# Mutating an antibody Fv against a Bacteroidota cytochrome c

The starting design is an antibody Fv, a heavy-chain variable domain (HC) paired with a light-chain one (LC), 224 residues in all. Its target is a cytochrome c from Bacteroidota, possibly a single domain of that protein. How the Fv sits is uncertain, because modelling finds no reliable placement for it. Every structure and binding outcome here comes from computation rather than experiment.

Target sequence: MISACQKNESTTKTPFTNAAVKSIFDSKCASCHAASGSSSGEWFYDPTDYNTSIKNSIHDIYETVYVKKSMPQGTSLSASDLQAFKSWYDAGYPSN

Starting Fv: VH: QVQLVQSGAEVKKPGASVKVSCKASGYASQYLSTHWVRQAPGQGLEWIGKIDTQDGTTHFNQKFEDRATLTVDRSTSTVYMELSSLRSEDTAVYYCAKSGFGKIRYWGQGTTVTVSS VL: DIQMTQSPSSLSASVGDRVTITCRTSGNVRNRLAWYQQKPGKAPKLLIYNARFLKDAVPSRFSGSGSGTDYTLTISSLQPEDFATYYCQHYISPPLTFGGGTKVEIK

A model of the two together, with the target as the first chain:
Amino acid sequence: MISACQKNESTTKTPFTNAAVKSIFDSKCASCHAASGSSSGEWFYDPTDYNTSIKNSIHDIYETVYVKKSMPQGTSLSASDLQAFKSWYDAGYPSN
Amino acid sequence: QVQLVQSGAEVKKPGASVKVSCKASGYASQYLSTHWVRQAPGQGLEWIGKIDTQDGTTHFNQKFEDRATLTVDRSTSTVYMELSSLRSEDTAVYYCAKSGFGKIRYWGQGTTVTVSS
Amino acid sequence: DIQMTQSPSSLSASVGDRVTITCRTSGNVRNRLAWYQQKPGKAPKLLIYNARFLKDAVPSRFSGSGSGTDYTLTISSLQPEDFATYYCQHYISPPLTFGGGTKVEIK
């Protein structure tokens, strides 16, 4: 076993690929929360690292998007997108 | 994940300045806002201030505003805290930290600054 | 500025005890409140954010509650590894002040 050479468990990334909500994140969150986005200092959207980007902040994301509806700024999610988002959150926000 | 590595311990005389570095690596570390927190021996945590690494905007605890300077070198993902006009009560461990949604999530290892006359 | 009054400043308890730590704020922080654990010689670790949510991998014996100006951290069954100092912090607006800390000692 080569586990003594490196600490692999902490460096493995899980991609965010969930079919119900990924397009919502890409179309509504990425322009402000990725590289070059004005709000990336608050939260950085990185779909290549589900645990660090989405899971670690999921309750903040849910509160701002669904509960307060303060995000995304300057636009709104459709009723069907909000329902998909809530259903995904209630199901345990799976990465896929 | 985010790793924050700070510069080494410093020993200073009263009236001097100290500059502590904080190099970040990993997930979005170059974009997340950086906070500085100190802890004097046997004492609690004290928030010094923060810098938004995207645009350099700073906020300070009023106690430090006249003596603390926060800067960022985005090319090296390094934030610096400089504290001037040091006094013996500035003896503390100084932490850098990175926040998400306003709360601190990632901490550096700490830098001990000793100010002795 | 919002002042944070944390109590008690220290306590001693036995393994298995229920431990309660309170944090009172001078203004409404609207659940923008975190709890940190710090062990000697180590940086603090985030336990609870937004008053009530556990950070991933934090044991379920930790819980947070409260609202407005009164917040509580509870350890339902104290374990030997819970010996530490606990801090509350608000993050509603700068400056992001900490409570004075609560040192928890295991008898």

Numbering is sequential along each chain rather than by an antibody convention. Binder residues are marked HC or LC. Each candidate is made from, and compared with, the best design so far, called the template.

## HC Q54->Y + LC F53->Y

Benchmarked against the template, HC Q54->Y + LC F53->Y ranks lower for predicted binding. The mutations swap an amide for an aromatic ring in CDR-H2 and add a hydroxyl in CDR-L2. Neither design docks convincingly, so contacts cannot explain the drop.

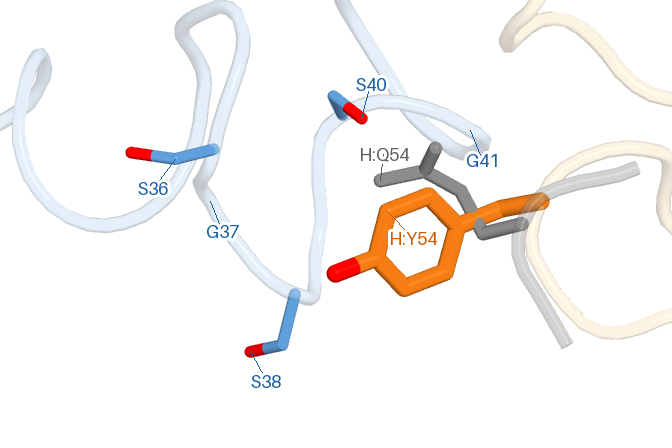
HC Q54->Y near target G37, S40 and G41, with the old side chain gray, the new one orange and target residues blue. Each close-up shows one of several predicted models, with close polar atoms joined by dashes; some don't hold up in repeat predictions, and the text doesn't count them.

## HC Y31->W + LC F53->Y

Consider HC Y31->W + LC F53->Y. Predicted affinity is essentially unchanged. Unlike the template, this candidate has a defined placement: HC W31 in CDR-H1 rests against target A35, S40 and F44, while LC Y53 lies against target H59 and hydrogen-bonds to E63. These plausible contacts bring no net gain, and the template stays.

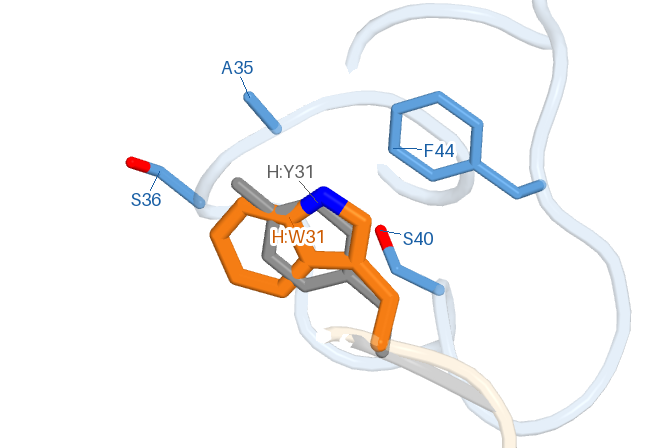
HC Y31->W beside target A35, S36, S40 and F44.

## HC R105->E + LC D56->E

For HC R105->E + LC D56->E, the computed effect on binding is about neutral. The reversed charge in CDR-H3 gives HC E105 a hydrogen bond to target N56, and the longer acid in CDR-L2 only grazes target K55. Neither mutation is kept.

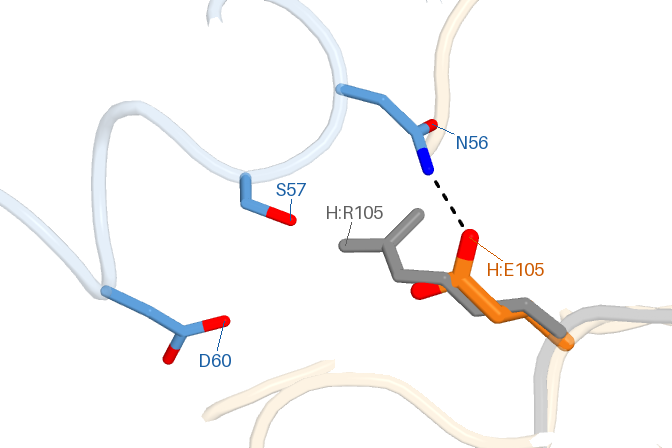
HC R105->E with target N56, S57 and D60.

## LC F53->P

LC F53->P is expected to lower affinity. Proline removes an aromatic surface and constrains the CDR-L2 backbone. Either change could be costly, but with no trustworthy placement before or after, the cause stays open.

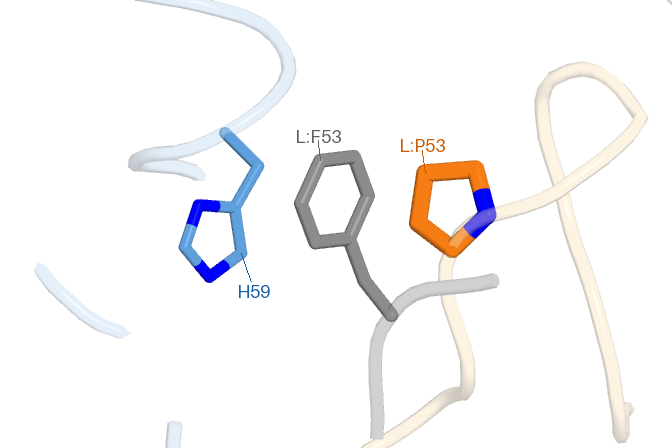
LC F53->P next to target H59.

## HC R105->Y + LC D56->P

Set against the template, HC R105->Y + LC D56->P ranks about equally for predicted binding. Both new side chains lean on target N56, and HC Y105 also hydrogen-bonds to its backbone. A tie can mean two neutral mutations or two that cancel. The pair is not adopted.

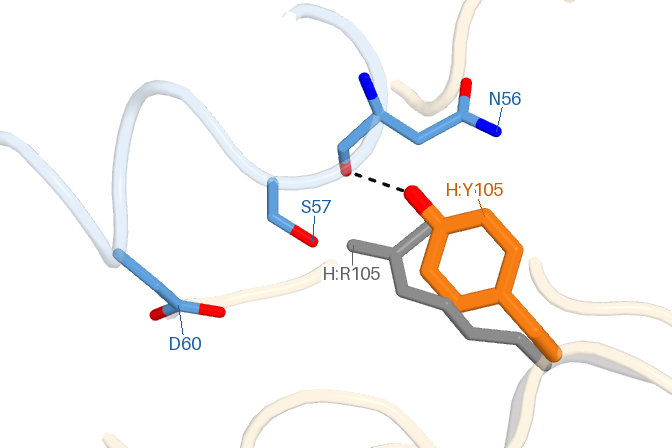
HC R105->Y alongside target N56, S57 and D60.

## HC G100->H + HC F101->K

Take HC G100->H + HC F101->K. Modelled affinity falls. CDR-H3 loses a flexible glycine and trades a hydrophobic ring for a positive charge. The candidate has no dependable placement, so neither change can be tied to a contact.

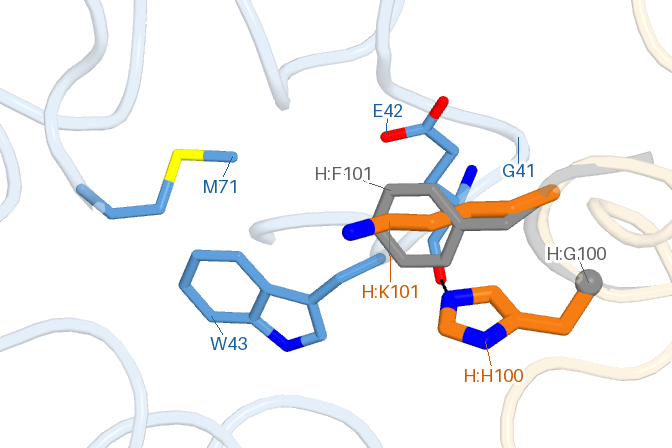
HC G100->H + HC F101->K near target G41, E42, W43 and M71, with the old binder overlaid on the new pose.

## HC G102->T + HC R105->N + LC Y49->W

The prediction for HC G102->T + HC R105->N + LC Y49->W is unfavorable. A branched residue replaces glycine in CDR-H3, a nearby arginine becomes a short amide, and a framework ring grows. Docking remains unresolved, leaving no contacts to account for the loss.

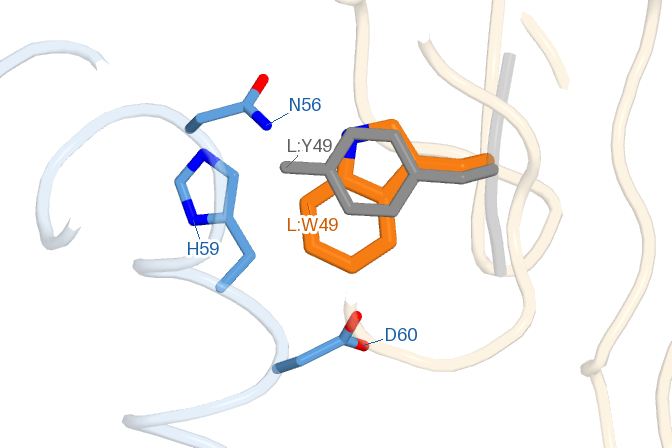
LC Y49->W by target N56, H59 and D60.

## HC Y31->N + HC F101->P + HC Y106->F

HC Y31->N + HC F101->P + HC Y106->F is expected to weaken binding. Two aromatic rings disappear from CDR-H1 and CDR-H3, and a third loses its hydroxyl. Less surface to bury may matter, although the uncertain placement makes that a guess.

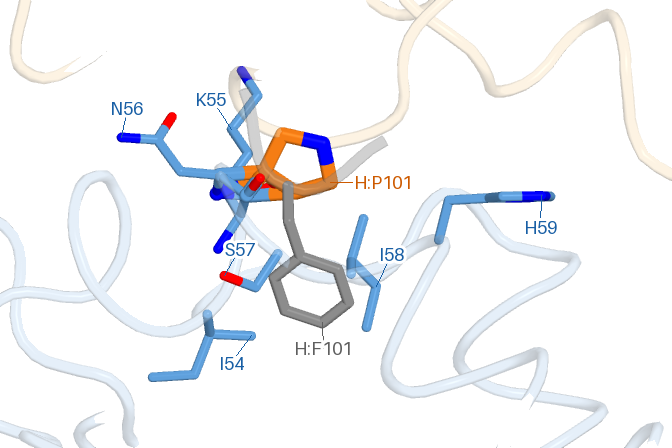
HC F101->P near target I54 through H59, with the old binder overlaid on the new pose.

## HC R105->Y

Compared with the template, HC R105->Y alone ranks higher for predicted binding. The Fv now has a defined placement, with the tyrosine lying against target N56 and hydrogen-bonding to both the N56 backbone and S57. A ring with a polar tip seems well suited to this polar helical surface. The earlier tie suggests that LC D56->P offset the benefit. This candidate becomes the template.

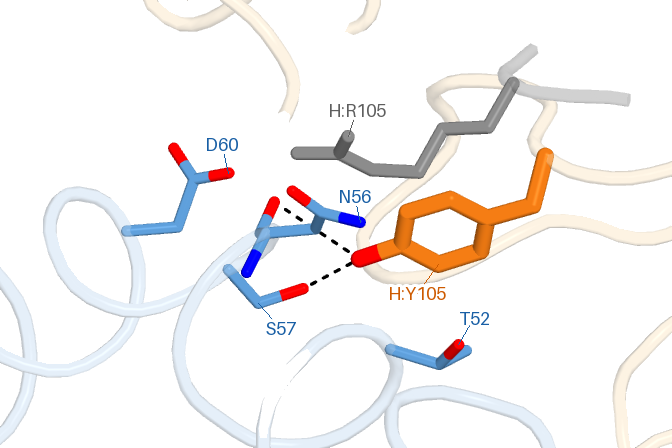
HC R105->Y with target T52, N56, S57 and D60.

## LC K55->E

Consider LC K55->E in CDR-L2. Predicted affinity goes down. The template's lysine forms a salt bridge with target E9, whereas the candidate has no reliable placement. Turning an attractive charge pair into a repulsive one is a likely cause.

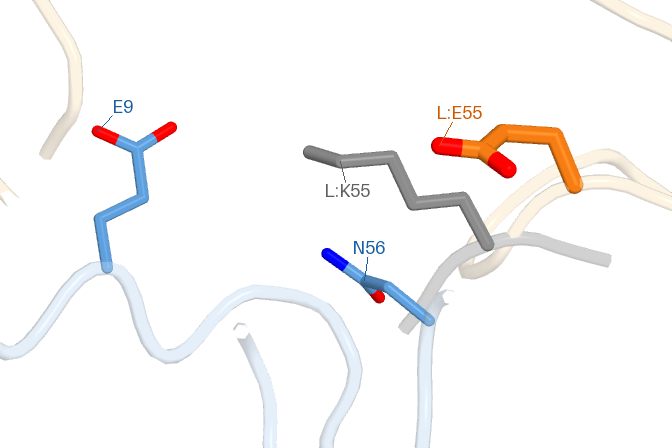
LC K55->E with target E9 and N56.

## HC S33->F + HC D52->N + LC D56->G

HC S33->F + HC D52->N + LC D56->G is computed to be unfavorable. In the template, HC S33 hydrogen-bonds twice to the backbone of target G41, which HC D52 just brushes. LC D56 forms a salt bridge with target K55 and uses its backbone to hydrogen-bond to target N56. The candidate no longer docks clearly. Crowding at target G41 or the missing salt bridge could each be responsible.

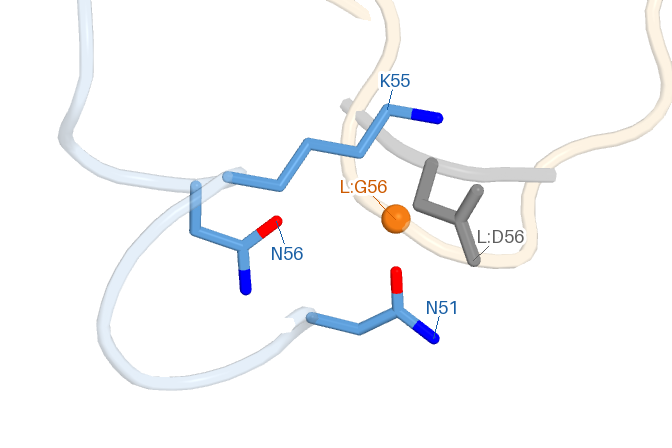
LC D56->G near target N51, K55 and N56.

## HC Q54->S + HC K103->T

HC Q54->S + HC K103->T is expected to reduce affinity. HC Q54 hydrogen-bonds to target S40 and the G37 backbone, while HC K103 in CDR-H3 hydrogen-bonds to target S57 and pairs with the acid of D60. After mutation the placement is uncertain. The shorter side chains may not reach those partners, and threonine cannot form the salt bridge.

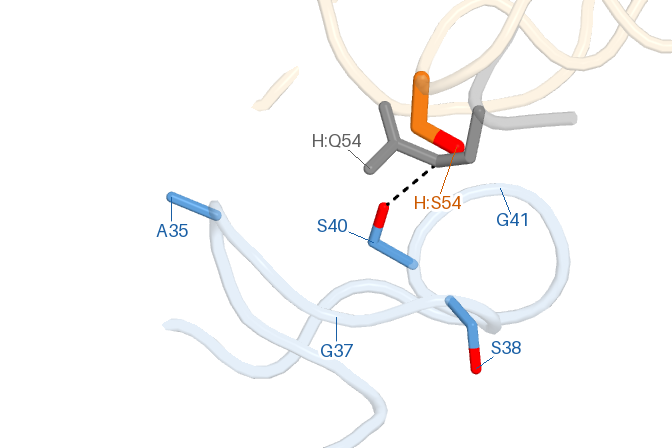
HC Q54->S among target A35, G37, S38, S40 and G41.

## HC A28->V + HC Y105->S

Benchmarked against the template, HC A28->V + HC Y105->S ranks far lower for predicted binding. HC A28 sits against target F44, and HC Y105 engages target N56 and S57, but the candidate has no convincing placement. Losing the tyrosine is a natural suspect, given its earlier benefit, though valine might also crowd target F44.

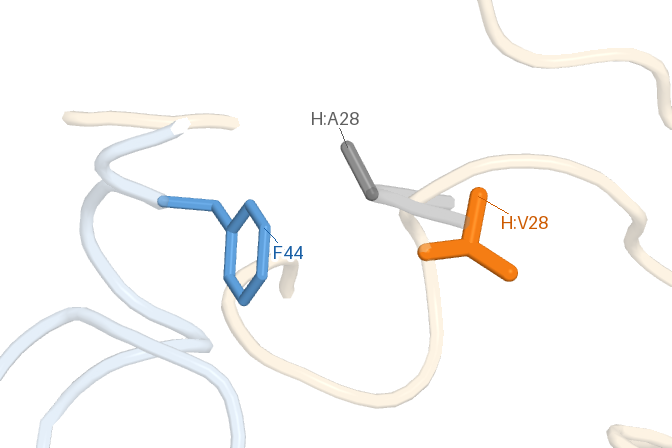
HC A28->V beside target F44, with the variant overlaid on the earlier design's pose.

## HC Q54->N

Take HC Q54->N. Modelled affinity barely moves. Asparagine keeps both hydrogen bonds, to target S40 and the G37 backbone, so either amide length appears to serve. Elsewhere, LC R32 no longer lies near the like charge of target K68, with no net benefit. The template keeps its glutamine.

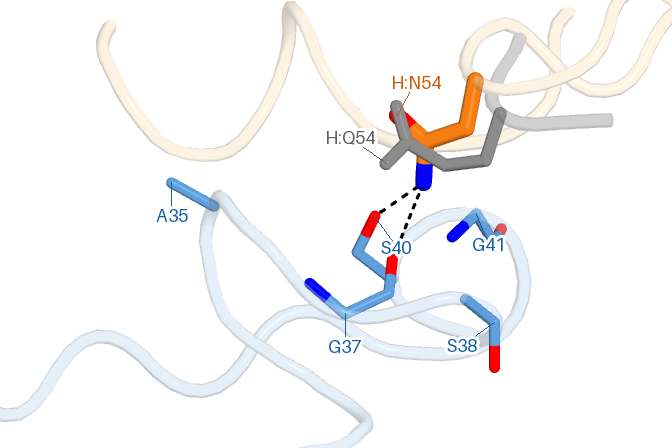
HC Q54->N among target A35, G37, S38, S40 and G41.

## HC A28->G + HC S33->N + LC F53->Y

The prediction for HC A28->G + HC S33->N + LC F53->Y is favorable. HC N33 retains the backbone-to-backbone hydrogen bond with target G41, rests against that residue, and trades serine's other G41 bond for one to target E42. LC Y53 stays against target H59, and its added hydroxyl reaches E63.

HC G28 has only slight contact with target F44, but neighboring HC Y27 gains a hydrogen bond to the F44 backbone and contact with target T52 and S53. Glycine may let CDR-H1 settle closer. The credit cannot be divided, and all three mutations enter the template.

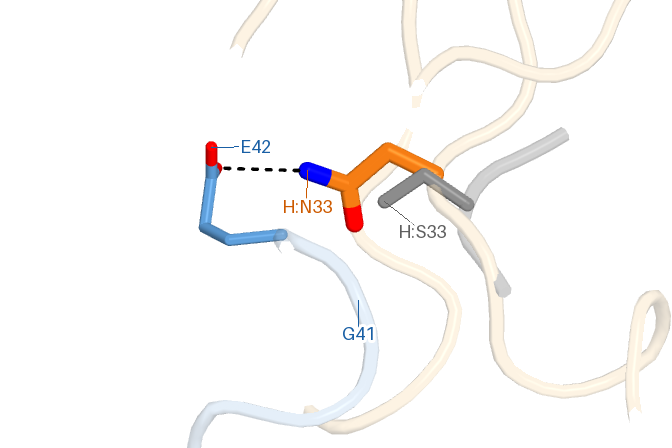
HC S33->N with target G41 and E42.

## HC Y27->K + LC R32->L

HC Y27->K + LC R32->L is expected to lower affinity sharply. In the template, HC Y27 spreads across target F44, D46, T52 and S53 and hydrogen-bonds to the F44 backbone. LC R32 in CDR-L1 forms a salt bridge with target D60. The candidate gives up both the broad ring and that charge pair, which may explain why it no longer docks reliably.

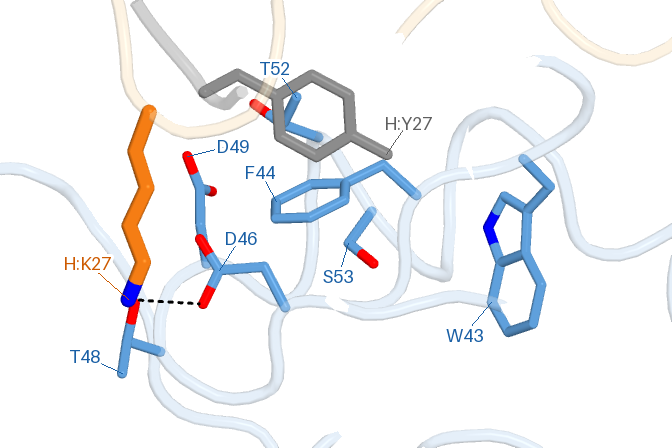
HC Y27->K near target W43, F44, D46, T52 and S53.

## HC L32->D + HC Y105->I + HC Y106->R

Set against the template, HC L32->D + HC Y105->I + HC Y106->R ranks much lower for predicted binding. HC L32 skims target S40, G41 and F44, HC Y106 skims target T52 and N56, and HC Y105 lies against N56 and bonds to its backbone. The candidate's placement is unresolved. Isoleucine cannot make the tyrosine's side-chain hydrogen bonds, and the two new charges may be costly to bury.

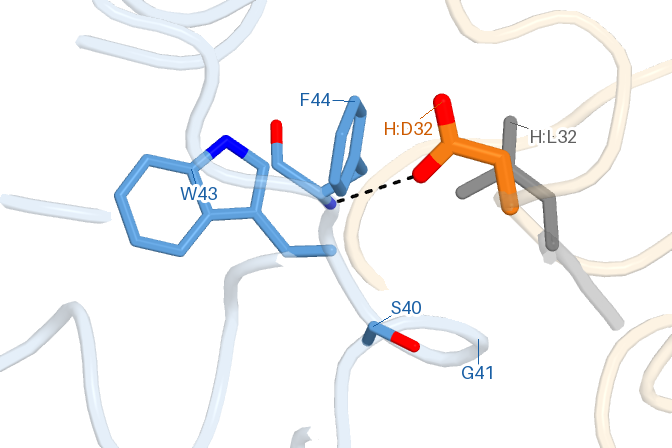
HC L32->D near target S40, G41, W43 and F44.

## HC G100->P + LC N50->R

Consider HC G100->P + LC N50->R. Predicted affinity rises greatly. In CDR-L2, the hydrogen bond from LC N50 to target D60 becomes a salt bridge, and the arginine lies along target D60 and E63, an acidic patch that should suit it. HC P100 adds only light contact with target S57 to glycine's with E42, so any benefit may come from stiffening CDR-H3.

Elsewhere, HC Y31 gains contact with target S40, HC L32 with target W43, and HC K103 hydrogen-bonds to target S57. Lost are the bonds from HC N33 to target E42 and from HC Y105 to the target N56 backbone, plus the LC R32 salt bridge with target D60. Neither mutation is tested alone, and both are kept.

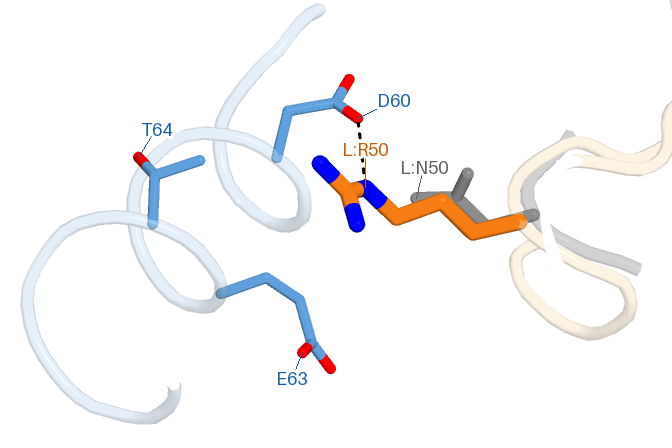
LC N50->R with target D60, E63 and T64.

## The resulting design

The best design carries HC A28->G + HC S33->N + HC G100->P + HC R105->Y + LC N50->R + LC F53->Y. Its predicted binding is far better than that of the starting Fv, though the modelled interface is only moderately certain.

Final Fv: VH: QVQLVQSGAEVKKPGASVKVSCKASGYGSQYLNTHWVRQAPGQGLEWIGKIDTQDGTTHFNQKFEDRATLTVDRSTSTVYMELSSLRSEDTAVYYCAKSPFGKIYYWGQGTTVTVSS VL: DIQMTQSPSSLSASVGDRVTITCRTSGNVRNRLAWYQQKPGKAPKLLIYRARYLKDAVPSRFSGSGSGTDYTLTISSLQPEDFATYYCQHYISPPLTFGGGTKVEIK

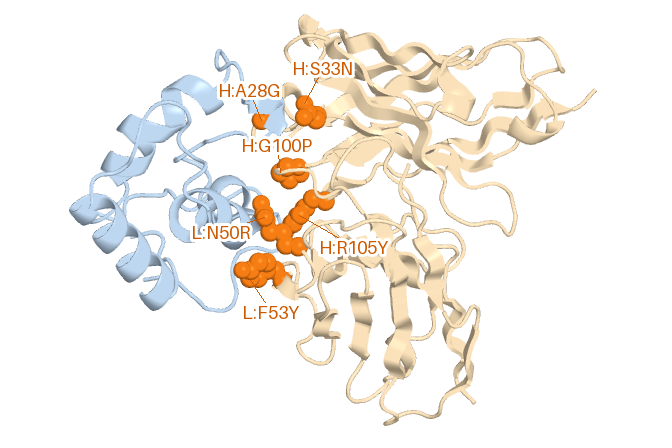
The whole final complex, with the target pale blue, the binder pale orange and side chains that differ from the start as orange spheres.

## What this target wants from a binder

Along the target's helical stretch from N56 to E63, the predictions favor positive charges and aromatic rings. HC K103 and LC R50 both form salt bridges with target D60. HC Y105, the only individually demonstrated gain in the models, lies against target N56 and hydrogen-bonds to it. LC Y49 covers target H59 and D60, while LC Y53 covers H59 and bonds to E63. HC F101 contacts target W43, S57, D60 and I61, and its backbone bonds to that of target E42.

Around target A35 to F44, the predictions favor rings and hydrophobic groups combined with hydrogen bonds to exposed backbone. HC Y27 and HC Y31 meet target F44, and HC L32 meets target W43. HC N33 sits against target G41, and an amide at HC 54 reaches target G37 and S40. Glycine at HC 28 and proline at HC 100 may help by shaping their loops.

The predictions disfavor proline at LC 53 and glutamate at LC 55, each tested alone. With less certainty, because the mutations come in groups, they argue against removing the rings at HC 27, 101 and 105, putting a bulky ring at HC 33 or an acid at HC 32, and stripping the positive charges that face target D60.